# Fitting a nanobody to the helical face of a DUF1330 protein

The surface this nanobody covers is mostly helix, with charged side chains surrounding a patch of small ones and a little β-strand alongside. It belongs to a DUF1330 domain-containing protein from a Gammaproteobacteria bacterium.

Target sequence: MAAYVIVNDEVLDEGTFSDFRERIGATVEAHGGRYLVRGGSVEVVEGSWSADRVVVVEFDDVGGARAWLNSPEYTELKQIRERSANANVIVVEGV

Starting nanobody: QVQLQESGGGLVQAGGSLRLSCAASGNTEFISSTGWYRQAPGKEREFVAAIFYDGTTLYADSVKGRFTISRDNAKNTVYLQMNSLKPEDTAVYYCASSYREYWGQGTQVTVSS

Every structure here is a model, and every effect on binding is a computed judgment rather than a measurement. Residues are numbered sequentially along each chain, not by an antibody scheme. Each step mutates the parent, meaning the best design so far, and is compared with it.

## 1. What happens with Ser33 to Glu and Tyr53 to Leu?

The pair comes out ahead in the prediction and becomes the parent. Neither Ser33 in CDR1 nor Tyr53 in CDR2 has a steady target contact beforehand. Glu33 now grazes the target's Glu22 and Ala26, while Leu53 still has no partner.

Elsewhere, the binder's Tyr99 gains a hydrogen bond to the target's Glu29 as framework Tyr37 lets go of it, and the binder's Asp54 sits near the target's like-charged Glu76. These mixed shifts do not clearly explain the gain.

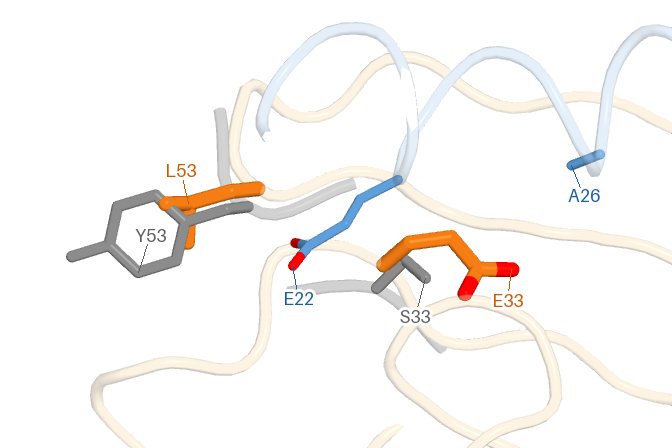
Ser33 to Glu and Tyr53 to Leu, with old side chains in gray, new ones in orange and the target's Glu22 and Ala26 in blue. Throughout, dashed lines are the polar contacts of just the one model drawn; the discussion ignores those that don't recur across predictions.

## 2. How do Ser32 to Gly and Asp54 to Asn fare?

Together they are computed to be strongly unfavorable. In the parent, Ser32 hydrogen-bonds to the target's Glu22, and Asp54 forms a salt bridge with its Arg23. Glycine has no hydroxyl and asparagine no charge, so either loss could be why the variant cannot be placed reliably.

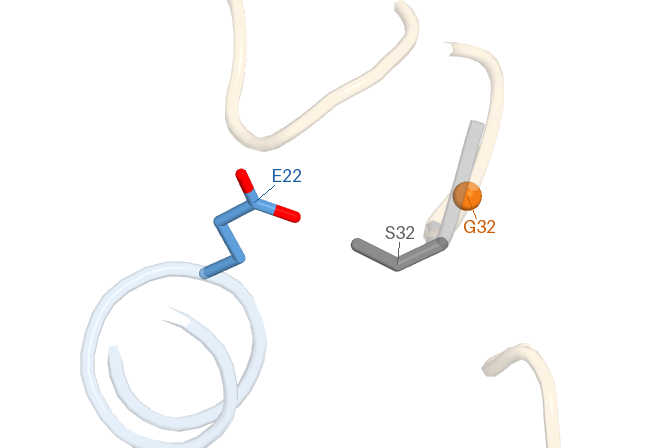
Ser32 to Gly, shown with the target's Glu22.

## 3. What about Phe30 to Ile and Ile31 to Arg?

This variant comes out behind in the prediction and is dropped. Neither CDR1 position makes steady contact with the target, before or after, so the contacts offer no explanation.

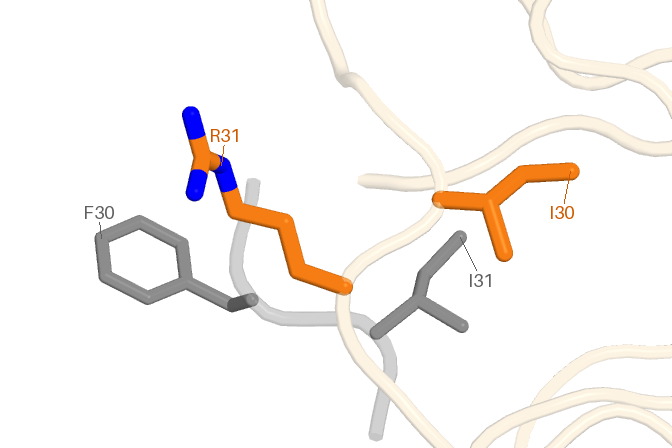
Phe30 to Ile and Ile31 to Arg, with no target residue close enough to draw.

## 4. Where do Tyr59 to Ile and Arg100 to Tyr lead?

They land far behind in the prediction, with no dependable binding position. Tyr59 in CDR2 only brushes the target's Ala30, whereas Arg100 in CDR3 makes a salt bridge with its Glu29. Losing that charge pair is the likelier cause, though this step cannot separate the mutations.

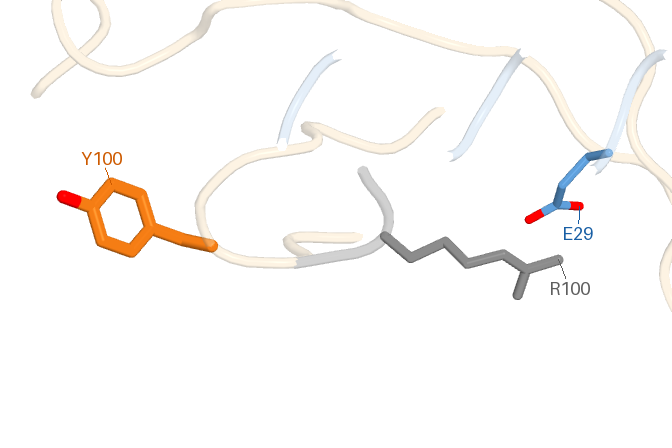
Arg100 to Tyr, shown with the target's Glu29.

## 5. What comes of Asp54 to Glu and Leu58 to Ile?

The combination is computed to be highly unfavorable, and its placement is uncertain. Asp54 pairs with the target's Arg23, and glutamate keeps the charge but extends it by one carbon. Leu58 in CDR2 rests against the target's Ala26, Thr27, Ala30 and Glu73, and isoleucine branches closer to the backbone. Both swaps preserve the chemistry, which suggests that geometry matters at one site or both.

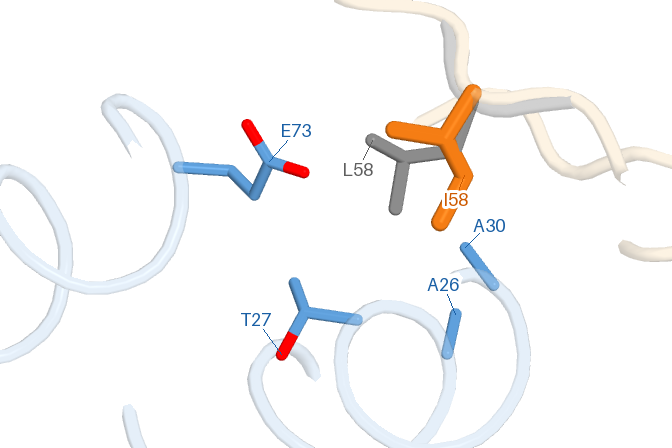
Leu58 to Ile, shown with the target's Ala26, Thr27, Ala30 and Glu73.

## 6. What do Ser32 to His and Leu58 to Pro do?

The prediction puts them well behind, without a convincing complex. Histidine is much bulkier than the serine that bonds to the target's Glu22. Proline lacks leucine's reach toward the target's helix and also constrains the binder's backbone. Either could be responsible.

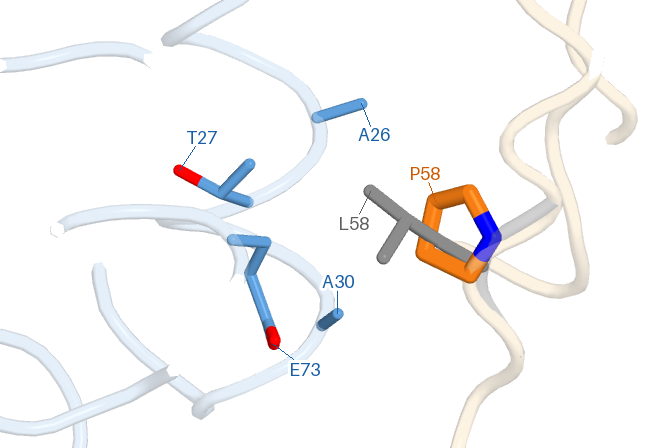
Leu58 to Pro, shown with the target's Ala26, Thr27, Ala30 and Glu73.

## 7. And Leu58 to Met alone?

This mutation is computed to be strongly unfavorable by itself, leaving no reliable docking. Methionine is hydrophobic too, but longer, unbranched and more flexible. The patch around the target's Ala26 and Thr27 seems to suit leucine's particular shape, a reading that also fits the isoleucine and proline variants.

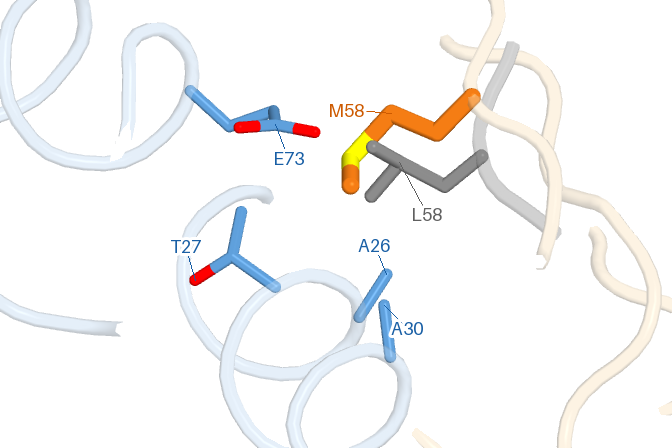
Leu58 to Met, shown with the target's Ala26, Thr27, Ala30 and Glu73.

## 8. What does Phe52 to Tyr change?

Tyrosine comes out ahead in the prediction and is carried forward. Phe52 in CDR2 lies against the target's Arg23 and Ala26. Tyr52 gives up the Ala26 contact but stays against Arg23 and adds a hydrogen bond to that residue's backbone. The hydroxyl is the only chemical difference, so the new bond is a plausible source of the gain.

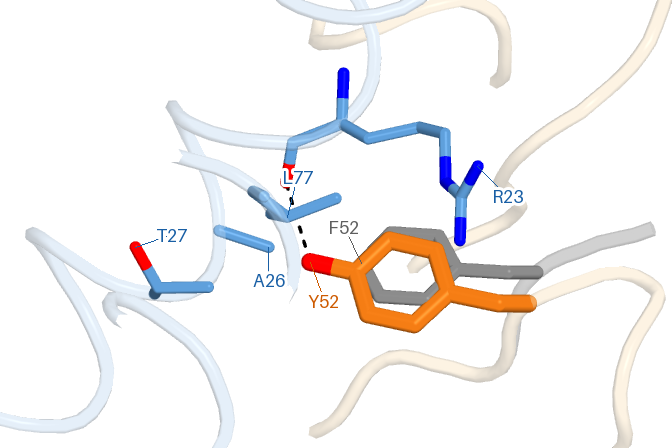
Phe52 to Tyr, shown with the target's Arg23, Ala26, Thr27 and Leu77.

## 9. How does Glu33 to Gln compare?

It is computed to be unfavorable, so Glu33 stays. The glutamate lightly touches the target's Glu22 and Ala26, and glutamine touches only Glu22. The binder's Tyr37 also regains its packing and hydrogen bond with the target's Glu29.

Removing a negative charge beside Glu22 might be expected to help, and the contacts do not explain why it doesn't. An attraction to the target's nearby Arg23 is one possibility.

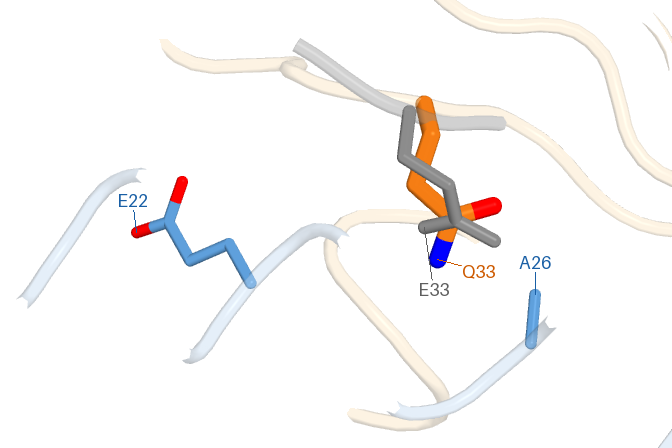
Glu33 to Gln, shown with the target's Glu22 and Ala26.

## 10. What follows from Ile31 to His and Ser98 to Gly?

These mutations are computed to be favorable, and both enter the parent. Ile31 has no steady partner, but His31 presses against the target's Glu22 and hydrogen-bonds to it. Position 98 in CDR3 just skims Glu22 as either serine or glycine.

The binder's Ser32 also gains a hydrogen bond to the target's Asp19, and Glu33 settles against Arg23, while Tyr99 loses its packing with the target's Ala26. A better-seated CDR1 could explain the result, but neither mutation can take sole credit.

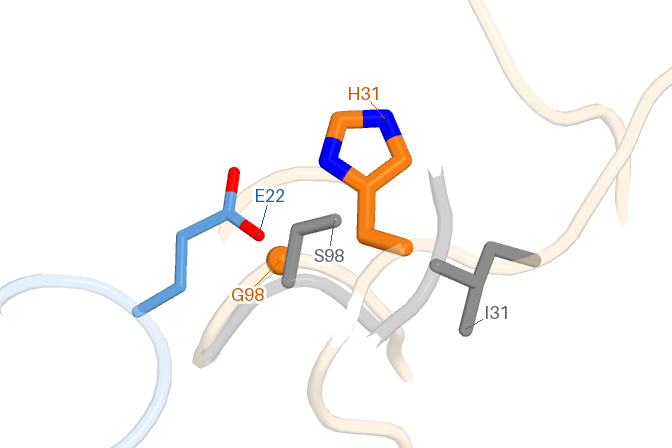
Ile31 to His and Ser98 to Gly, shown with the target's Glu22.

## 11. What is the effect of Tyr99 to Leu?

Leucine falls far behind in the prediction, and no clear binding arrangement emerges. Tyr99 in CDR3 spans the target's Glu22, Gly25, Glu29, Tyr35 and Arg38, and hydrogen-bonds to Glu29. A glycine leaves room on a helix surface for a flat ring, and leucine probably cannot cover the same area. Nor can its side chain form the hydrogen bond.

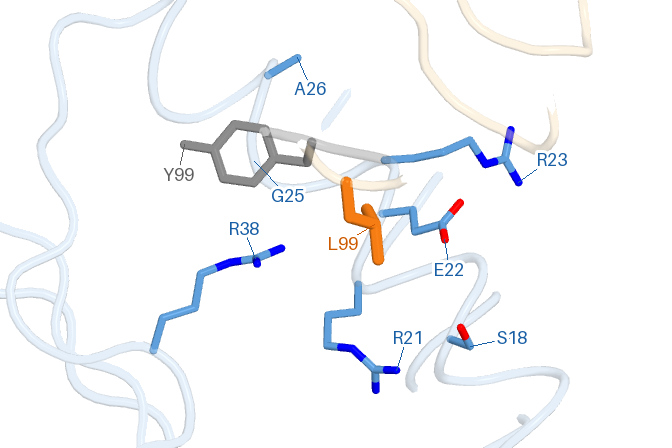
Tyr99 to Leu, shown with target residues including Glu22, Gly25 and Arg38.

## 12. How does Arg100 to Asn turn out?

The swap is computed to be very unfavorable, with the nanobody's position left in doubt. Asparagine is short and neutral, so it cannot replace the salt bridge to the target's Glu29. Together with step 4, this points to a need for positive charge and reach here.

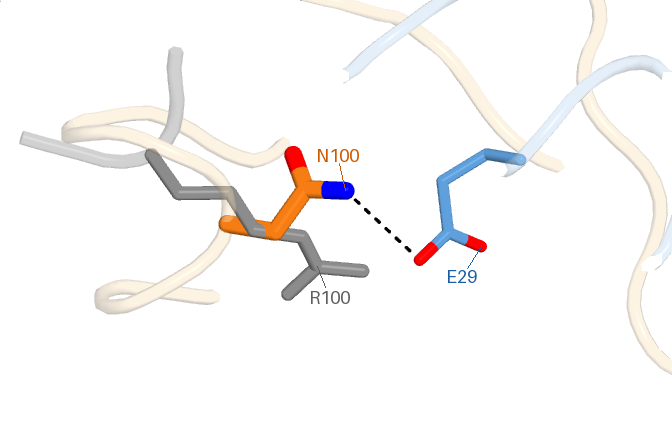
Arg100 to Asn, shown with the target's Glu29.

## 13. What about Tyr52 to Gln with Tyr99 to Asn?

This pair comes out a long way behind in the prediction and has no trustworthy placement. Both new amides can form hydrogen bonds, but neither offers a ring to lie against the target's Arg23 or over its Gly25. Step 11 suggests that losing Tyr99 could be enough.

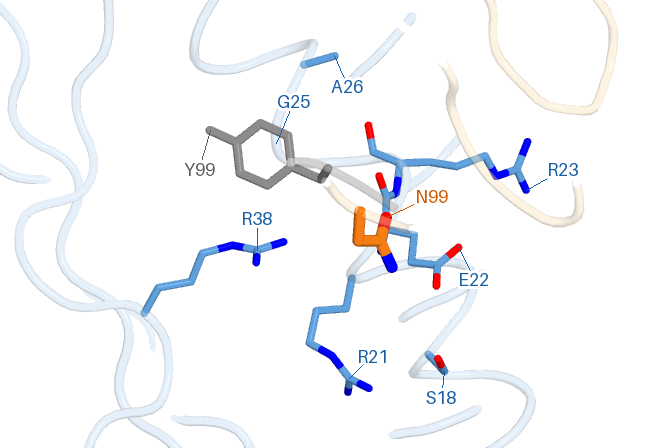
Tyr99 to Asn, shown with target residues including Glu22, Gly25 and Arg38.

## 14. What happens with Tyr52 to Ser and Gly98 to Ser?

The result is computed to be strongly unfavorable, with no settled complex. Serine keeps a hydroxyl at position 52, but is probably too short to reach the backbone of the target's Arg23 or lie along its side chain. Earlier parents carry Ser98, which only skims the target's Glu22, so suspicion falls mainly on the lost tyrosine.

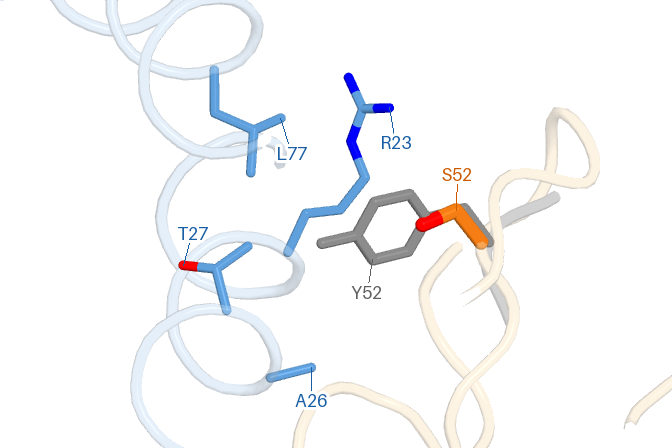
Tyr52 to Ser, shown with the target's Arg23, Ala26, Thr27 and Leu77.

## 15. How do Ala50 to Val and Tyr52 to Asp fare?

In the prediction they come out far behind, and the docking is unreliable. Ala50 in CDR2 lightly touches the target's Ala26, where valine may crowd the interface. Aspartate could in principle pair with the target's Arg23, but it sacrifices the ring's packing. Every variant without an aromatic residue at 52 fares badly, though each has a second mutation.

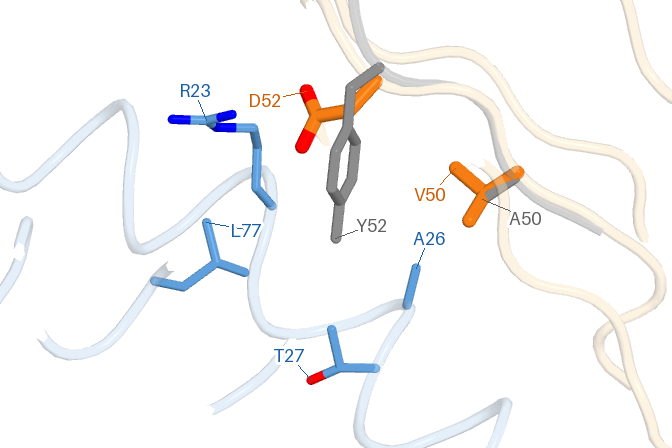
Tyr52 to Asp and Ala50 to Val, shown with the target's Arg23, Ala26, Thr27 and Leu77.

## 16. What does His31 to Arg do?

It comes out about level in the prediction, and the parent keeps His31. Arginine also lies against the target's Glu22, trading histidine's hydrogen bond for a salt bridge. Either seems an adequate partner here. Arg31 makes no steady contact in step 3, so its role apparently depends on the rest of the binder.

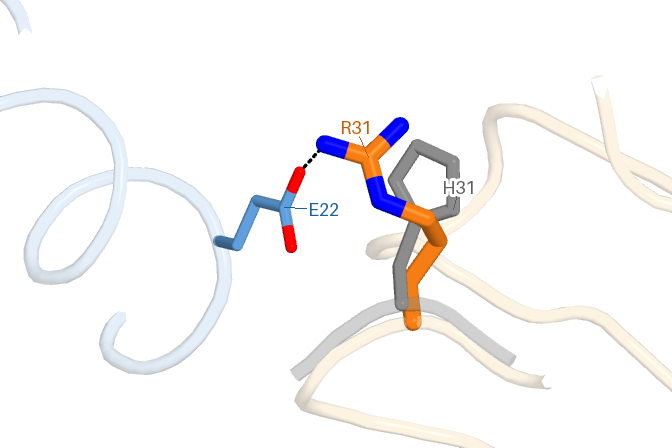
His31 to Arg, shown with the target's Glu22.

## What this target wants from a binder

The best design is the one from step 10, with a confidently modelled interface, and it comes out far ahead of the start in the prediction. It carries Ile31 to His, Ser33 to Glu, Phe52 to Tyr, Tyr53 to Leu and Ser98 to Gly.

Final nanobody: QVQLQESGGGLVQAGGSLRLSCAASGNTEFHSETGWYRQAPGKEREFVAAIYLDGTTLYADSVKGRFTISRDNAKNTVYLQMNSLKPEDTAVYYCASGYREYWGQGTQVTVSS

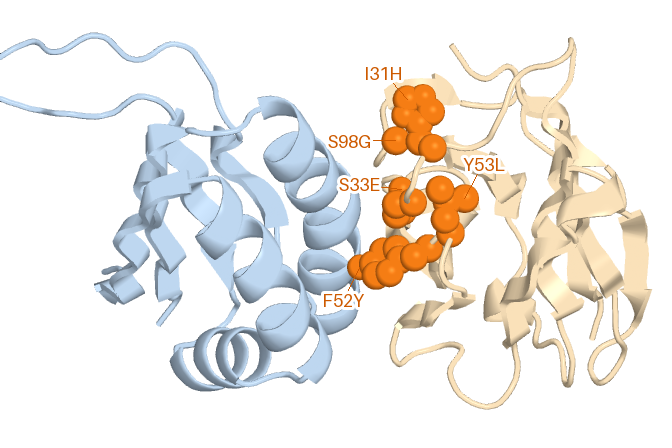
The final complex, with the target in pale blue, the binder in pale orange and side chains that differ from the start as orange spheres.

The predictions favor leucine at binder position 58 against the target's Ala26 and Thr27, tyrosine at 99 over its Gly25, and arginine at 100 paired with its Glu29. A single substitution at each is computed to be very costly. Framework Phe47 also covers the target's Ala26, Glu29 and Ala30, though it is never varied.

Around the target's Arg23, the predictions favor Tyr52 for packing and a backbone hydrogen bond, and glutamate over glutamine at 33. Asp54 supplies a salt bridge there. The target's acidic Asp19 and Glu22 are met by hydrogen-bond donors: Ser32 for both, and histidine or arginine at 31 for Glu22. Support for Ser32 and Asp54 is less direct, since they change only in paired mutations.

The predictions argue against removing the aromatic rings at 52 and 99, neutralizing the salt bridges, or assuming that one hydrophobic side chain can stand in for another at 58.